# Substitutions in a minibinder against Parabacteroides structural protein P5

The target is structural protein P5 from Parabacteroides, possibly a single domain of it. Its binding site spans several helices and neighbouring loops, mixing hydrophobic and acidic side chains.

Target sequence: MAKQPRGIRNNNPGNIRNSERNDWNGEVSKADKKDQAFEEFKTMADGVRAMMLLLQKYQRSYNLHTVKELVERWAPRNENNTAAYVRTVCKEMQMPECCGLDLTDKGTMCALVDAMCYVENGVHIDMADIEAGWEKM

Starting binder, 92 residues: QAIDRAAALANPPRGREAMRENRRAMRAELFRRLAEAEGMPPAARQELLRKIFNDLLYHRFTYRSYDEKLGLAEEASAVYQEILGKILELRQ

Modelled complex:
């Protein structure tokens, strides 16, 4: 099998980093983890749910609403890399970067996650897994 | 009503023309709701526009892979941009 993208292999399509402070529902046990830097989930839906919960936290707790704001918090690297991320997500969603998103709406969250996962992994993840992640919240 | 398209999504289009018909129906419904929104007071209008926007995004999400597989991605994009343009016009 050709090498899968890291996020796909880990069932962690948002490439959420490993953190001793976080204990995600559905993560692989510490004894079974093989990736030191990034989380691993038992199923893709578990990884999607974690991504959605974190994005809702950004919106609720940090008052972040636009693609630009959410991505800047998600992947704070340098201005050029983050700007490219934002631009690609907006292109995938076919929307301006300044439009506010309501992440309590299923359609909006699924569309955002689909686009972000494409940037993170170079491929889209299965729509069924994205919807399943929403339903597991 | 997840664009009221939940019923339409339960019967996925079979082939290019069926997908085009699906998108035409979505376009017609969303423009109907945009016309309704245009006649509303500002607060109610903004709320309905938000719901229309969410349904547009969900339709795009639902059918993106399928449009790519069918070679319809460019024509689909044109329809989504048309609807988005009207949403943004009415939000001003």
């Amino acid at each position: 099998m050709a090498k899968q993208p890291r996020g796909i292999r880990n069932n962690n399509p948002g490439n959420i980093r490993n953190s001793e402070r976080n204990d995600w529902n559905g993560e692989v046990s510490k004894a079974d983890k093989k990736d030191q830097a990034f989380e691993e989930f038992k199923t893709m839906a578990d990884g999607v749910r974690a991504m959605m919960l974190l994005l809702q936290k950004y919106q609720r707790s940090y008052n972040l609403h636009t693609v630009k704001e959410l991505v800047e918090r998600w992947a704070p690297r340098n201005e050029n890399n983050t700007a490219a991320y934002v631009r690609t997500v907006c292109k995938e969603m076919q929307m301006p970067e300044c439009c506010g998103l309501d992440l309590t709406d299923k359609g909006t969250m699924c569309a955002l996650v689909d686009a972000m996962c494409y940037v993170e992994n170079g491929v889209h993840i299965d729509m069924a897994d994205i919807e399943a992640g929403w339903e597991k919240m | 009503q997840a664009i009221d398209r939940a019923a339409a999504l339960a019967n996925p289009p079979r082939g290019r023309e069926a997908m085009r018909e699906n998108r035409r129906a979505m376009r017609a419904e969303l423009f109907r709701r945009l016309a309704e929104a245009e006649g509303m007071p500002p607060a109610a209008r903004q709320e309905l526009l938000r719901k229309i926007f969410n349904d547009l995004l969900y339709h795009r999400f639902t059918y993106r892979s399928y449009d790519e597989k069918l070679g319809l991605a460019e024509e689909a994009s044109a329809v989504y941009q048309e609807i988005l343009g009207k949403i943004l016009e009415l939000r001003q």

Binder helix 3 reaches from target Asp102 past Ala111 to Asp114 and Met127, while helix 4 lies along the target loop containing Gln94 and Met95. All structures and binding outcomes here are computational estimates, and none has been measured. Each variant is made from and compared with the working design, the best so far, which is initially the starting binder.

## S77T/Q81Y

This pair is predicted to be deleterious. In the working design, binder Ser77 hydrogen-bonds to target Gln94, and binder Gln81 to that residue's backbone. The variant cannot be placed reliably, but a bulky tyrosine or a branched threonine may fit poorly against the loop.

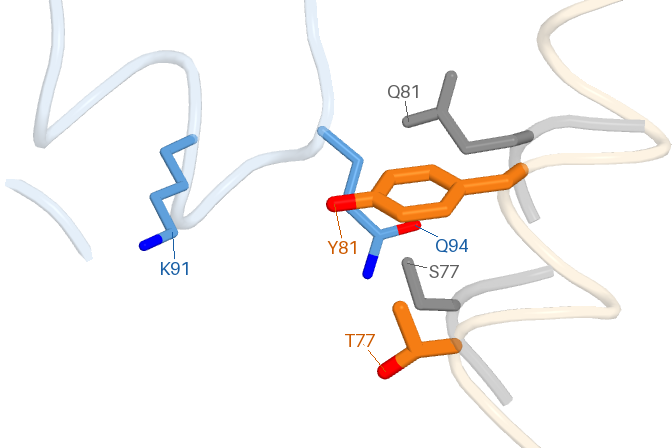
Q81Y and S77T near target Lys91 and Gln94, with old side chains in gray, new ones in orange and target residues in blue. These views use one predicted model apiece and draw its polar contacts as dashes; some don't hold up in repeat predictions, and the text doesn't count them.

## N54S/R64T

The variant is predicted to bind far more weakly. Binder Asn54 hydrogen-bonds to target Asp105 and Thr108, while binder Arg64 forms a salt bridge with target Asp114 and a hydrogen bond with His124. The new contacts are uncertain, but both replacements are shorter and threonine is uncharged, so these polar links probably suffer.

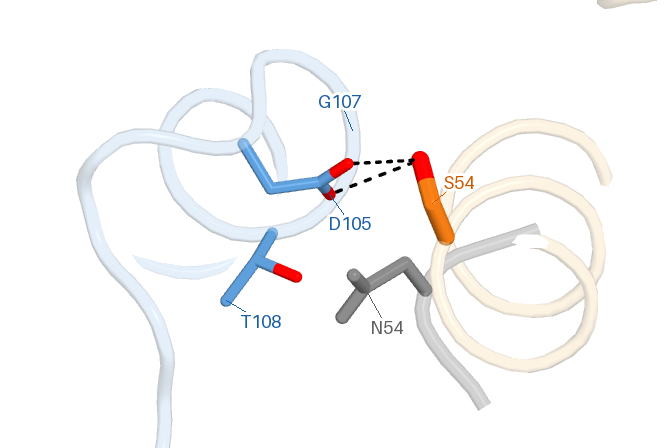
N54S beside target Asp105, Gly107 and Thr108.

## F61L/Q81L

By the score, this variant is inferior. Binder Phe61 rests on a largely hydrophobic patch formed by target Cys110, Ala111, Asp114, Met127 and Ile130. No dependable arrangement emerges with the leucines. One may fit that patch less well, and the other cannot reproduce the hydrogen bond of binder Gln81.

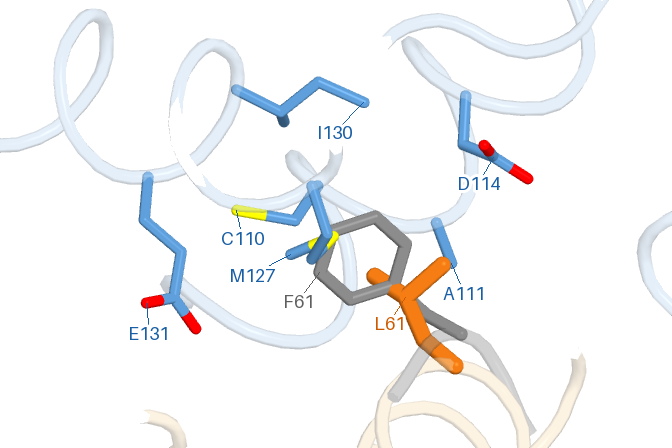
F61L among target Cys110, Ala111, Met127 and Ile130.

## Y58V/F61D

These substitutions are predicted to diminish binding sharply. Binder Tyr58 lies against target Gly107 and hydrogen-bonds to Glu131, a bond valine cannot make. Aspartate at binder position 61 would bring negative charge onto the hydrophobic patch beside target Asp114. Either could explain why the model finds no convincing complex.

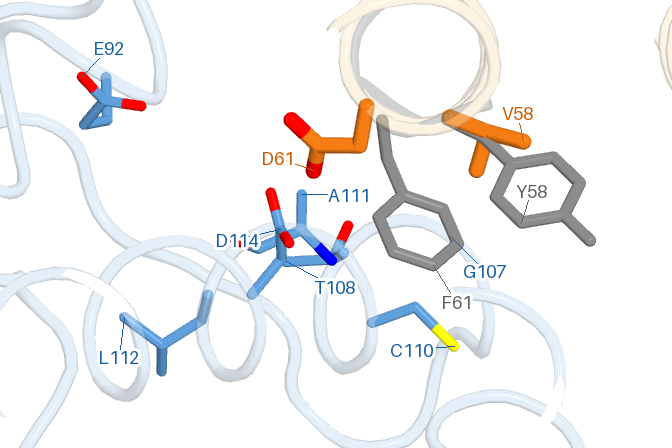
F61D and Y58V, overlaid on the working design's pose, near target Gly107, Ala111 and Asp114.

## R60S/F61M

The combination is predicted to be very harmful. Binder Arg60 hydrogen-bonds to the backbone of target Glu92 and leans on Gln94, a span that serine probably cannot cover. Methionine keeps binder position 61 hydrophobic but is more flexible than phenylalanine. The binding mode is unresolved, and neither substitution can be singled out.

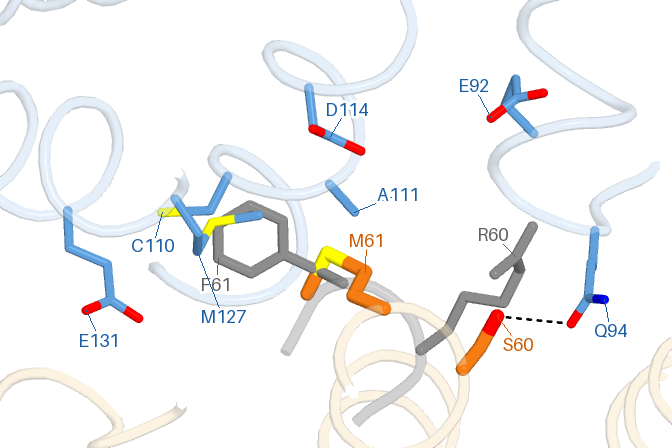
F61M and R60S with target Glu92, Gln94, Ala111 and Met127.

## F61Y/R64L

This variant is far inferior by the score. Its placement is uncertain, but leucine cannot keep the salt bridge from binder Arg64 to target Asp114. Tyrosine adds a hydroxyl where binder Phe61 meets mostly nonpolar atoms, and burying it without a partner may be costly.

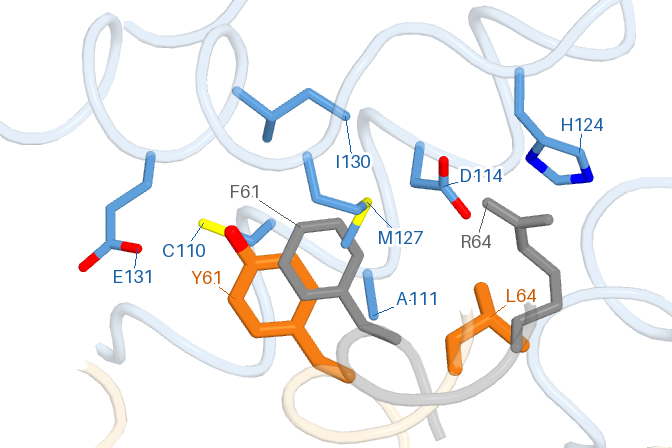
F61Y and R64L near target Asp114, His124 and Met127.

## R64K/Q81L

Much weaker binding is predicted for this pair. Leucine gives up the hydrogen bond from binder Gln81 to target Gln94. Lysine retains the charge of binder Arg64 but lacks its broad guanidinium group, which may be needed to engage target Asp114 and His124 together. There is no trustworthy model of the complex to confirm this.

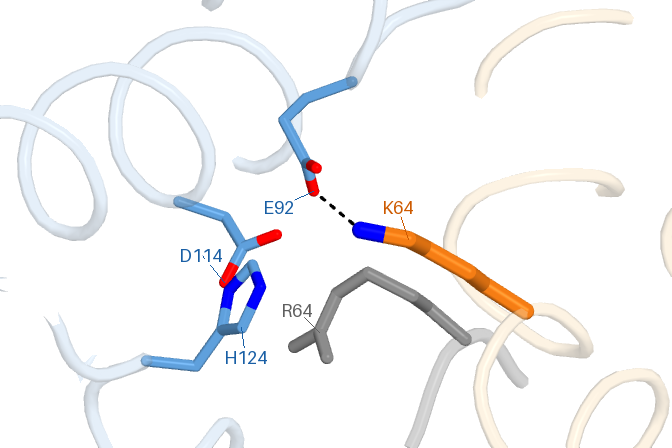
R64K with target Glu92, Asp114 and His124.

## F53R/F61T

Together these are predicted to be strongly deleterious. Binder Phe53, on helix 3, sits against target Met95, Cys99 and Leu101. The variant has no well-defined position on the target, plausibly because two hydrophobic contacts change at once: binder position 53 gains a charge, and position 61 becomes small and polar.

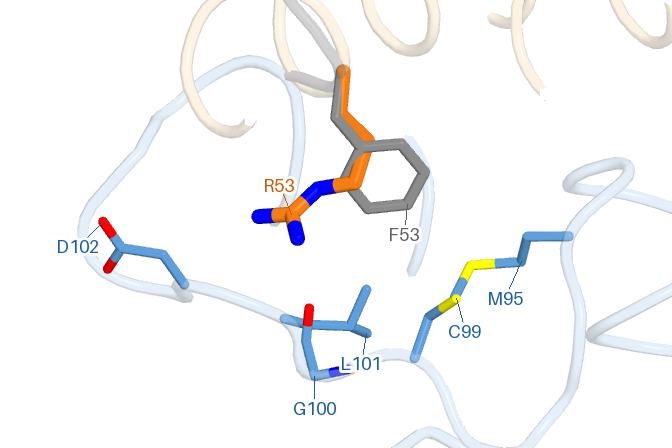
F53R, overlaid on the working design's pose, near target Met95, Cys99 and Leu101.

## R64K/Q81R

The variant is predicted to bind much more weakly. The binder's links to target Asp114, His124 and Gln94 are again at stake, and the new contacts cannot be assigned. Both variants with binder Lys64 fare badly, suggesting that charge alone is insufficient there, although both also replace binder Gln81.

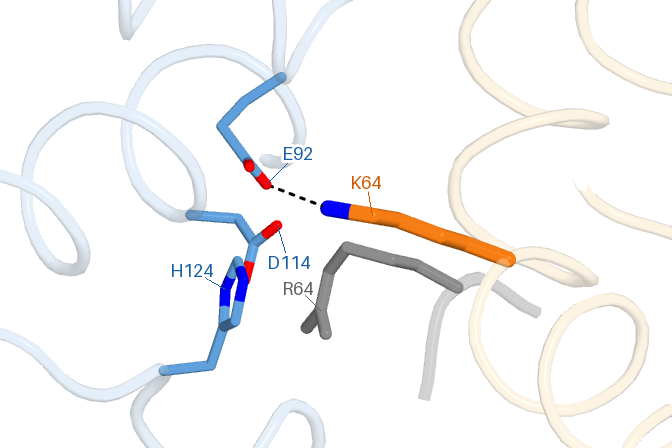
R64K beside target Asp114 and His124, with Glu92 also drawn.

## F53L/Y80H

This pair is predicted to boost binding greatly and becomes the working design. On helix 4, binder Tyr80 only grazes target Gln94, whereas His80 nestles against it and hydrogen-bonds to its backbone. Binder Leu53 keeps the contact with target Met95 but gives up Cys99 and Leu101.

Nearby, binder Leu57 now reaches target Met95, and binder Arg60 reaches target Met93. Binder Asn54 switches a hydrogen bond from target Asp105 to Asp102, and binder Leu88 leaves target Pro96. The two smaller side chains may let the helices settle better around the loop, though their separate contributions are unknown.

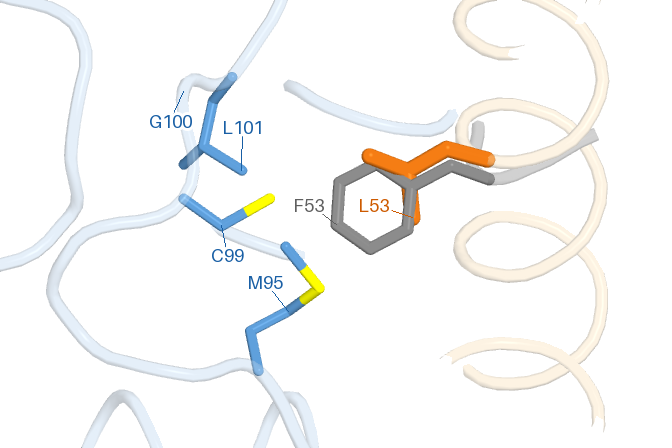
F53L beside target Met95, Cys99, Gly100 and Leu101.

## L9I/R60E

These changes are predicted to be severely harmful. Binder Leu9, on helix 1, has only marginal contact with target Met127, while binder Arg60 engages target Met93, Gln94 and the Glu92 backbone. No reliable complex is obtained. Charge reversal is the likelier cause, since glutamate cannot donate a hydrogen bond to a backbone carbonyl and may be repelled by target Glu92.

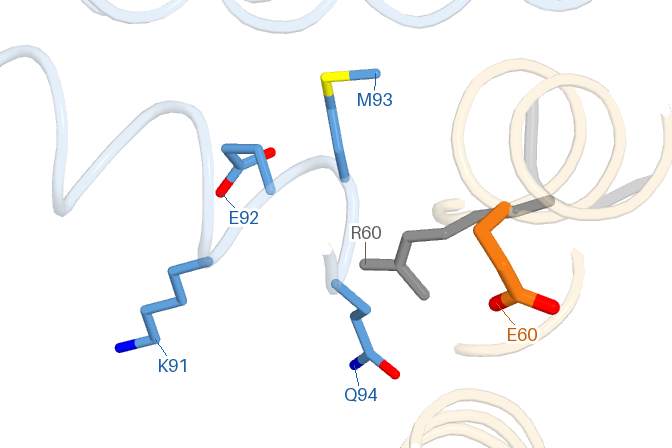
R60E, overlaid on the working design's pose, near target Glu92, Met93 and Gln94.

## L48A/Y66V

The variant is superior by the score, and both substitutions are carried forward. Neither helix 3 position touches the target consistently, before or after. Elsewhere, binder Arg50 adds a salt bridge to target Asp105, and binder Asn54 trades hydrogen bonds with the target Asp102 and Thr108 side chains for one with the Gly107 backbone. The effect appears indirect, and the contacts do not show how it arises.

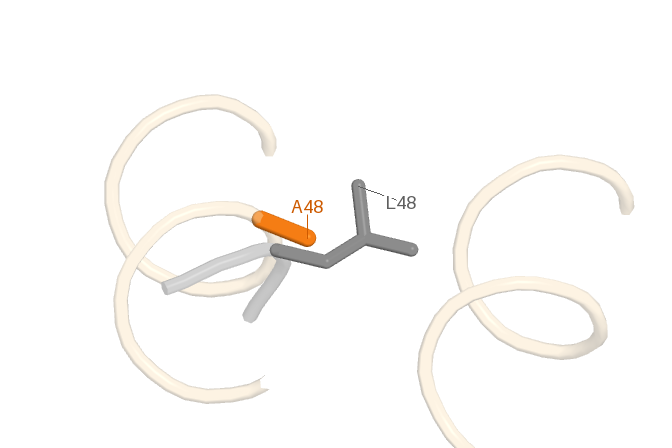
L48A, with no target residue close enough to be drawn.

## R5Y/F61I

This pair is predicted to be neutral, so the working design stays. Binder Arg5, on helix 1, touches target Met127 and forms a salt bridge with Glu131, while Tyr5 makes no lasting contact. Binder Ile61 still covers target Cys110, Ala111 and Met127 but loses Asp114, Ile130 and Glu131, and binder Arg60 leaves target Met93.

New packing of binder Tyr58 on target Met127 and binder Leu88 on target Pro96 may compensate. In this background, binder position 61 apparently does not have to be aromatic.

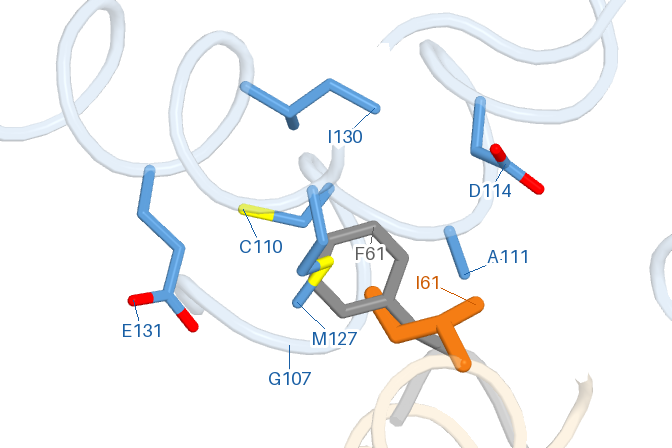
F61I among target Cys110, Ala111, Met127 and Ile130.

## N54E/R60T

The substitutions are predicted to diminish binding greatly. Binder Asn54 lies against target Asp105 and hydrogen-bonds to the backbone of Gly107 and Thr108. The variant's geometry is undetermined, but a longer, negative glutamate probably suits this acidic spot poorly. Threonine also seems too short to replace binder Arg60 at the target Glu92 backbone.

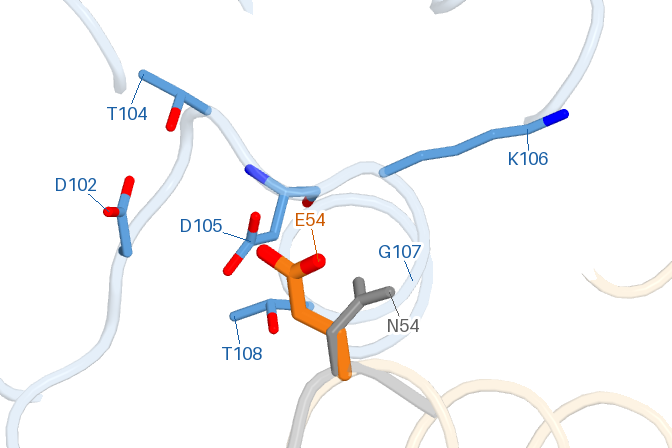
N54E, overlaid on the working design's pose, near target Asp102, Asp105, Gly107 and Thr108.

## A18I/S77N

This combination is predicted to be beneficial and joins the working design. Binder position 18, on helix 2, has no stable target contact with either side chain. Binder Asn77 rests against target Gln94, where Ser77 makes a hydrogen bond. Binder Leu57 gains contact with target Ala111, while binder Arg5 stops packing against target Glu131. These small shifts do not clearly explain the gain.

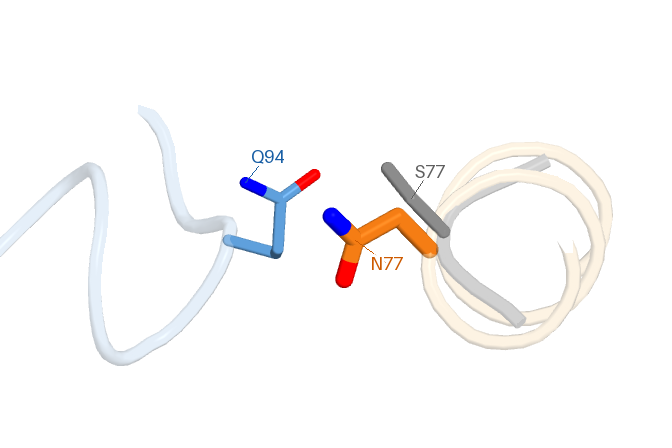
S77N next to target Gln94.

## L57Q/F61H

The variant is predicted to bind far more weakly and is not kept. Binder Gln57 retains the contacts of Leu57 with target Met95, Thr108 and Ala111 but loses Met93. Binder His61 still meets target Cys110, Met127 and Ile130 but loses Ala111, Asp114 and Glu131. Binder Tyr58 gains packing on target Glu131, and binder Arg91 loses its hydrogen bond to the target Gly100 backbone. Since much of the contact survives, the penalty probably comes from burying polar groups against hydrophobic surface.

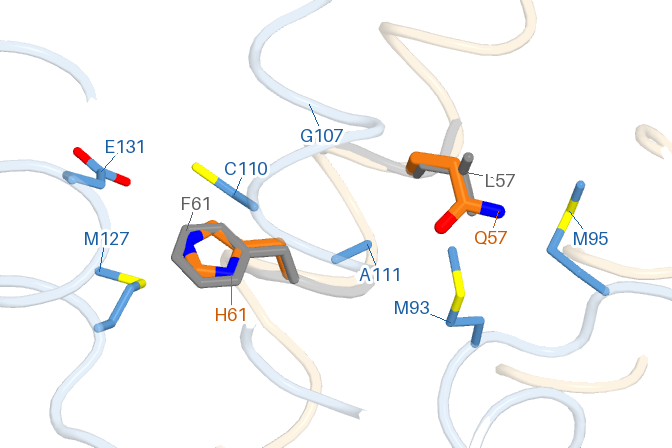
F61H and L57Q near target Met93, Met95, Ala111 and Met127.

## The resulting design

The best design overall carries A18I/L48A/F53L/Y66V/S77N/Y80H and is predicted to bind far more tightly than the start, with a confidently modelled interface.

Final sequence: QAIDRAAALANPPRGREIMRENRRAMRAELFRRLAEAEGMPPAARQEALRKILNDLLYHRFTYRSVDEKLGLAEEANAVHQEILGKILELRQ

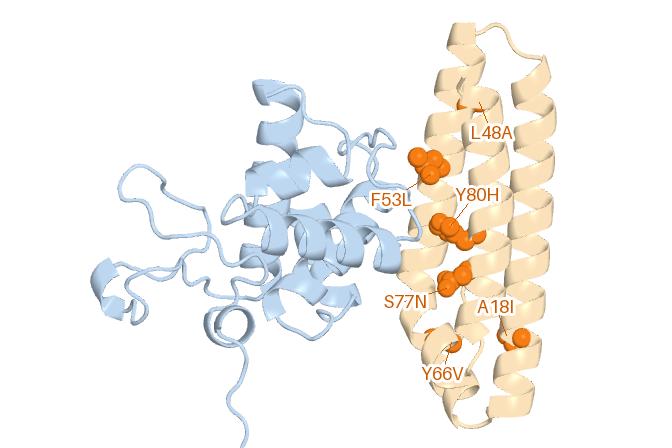
The whole final complex, with the target in pale blue, the binder in pale orange and side chains that differ from the start as orange spheres.

## What the target wants from a binder

The predictions favor a hydrophobic centre on binder helix 3: Leu53 on target Met95, Leu57 across target Met93, Met95 and Ala111, and Phe61 on the patch around target Cys110 and Met127. Isoleucine at binder position 61 is tolerated alongside R5Y.

Around this centre, they favor arginine at binder position 50 for target Asp102 and Asp105, at 60 for the target Glu92 backbone, and at 64 for target Asp114 and His124. Binder Asn54 and Tyr58 supply hydrogen bonds to the target Gly107 backbone and Glu131, respectively. On binder helix 4, polar Asn77, His80 and Gln81 surround target Gln94, with the latter two bonding to its backbone.

Because every variant changes two positions, single-residue preferences remain inferences. With that caution, the predictions argue against polar or charged side chains at binder positions 53, 57 and 61, acidic or shortened ones at 54 and 60, and replacing Gln81 or Arg64, even when lysine preserves the arginine's charge.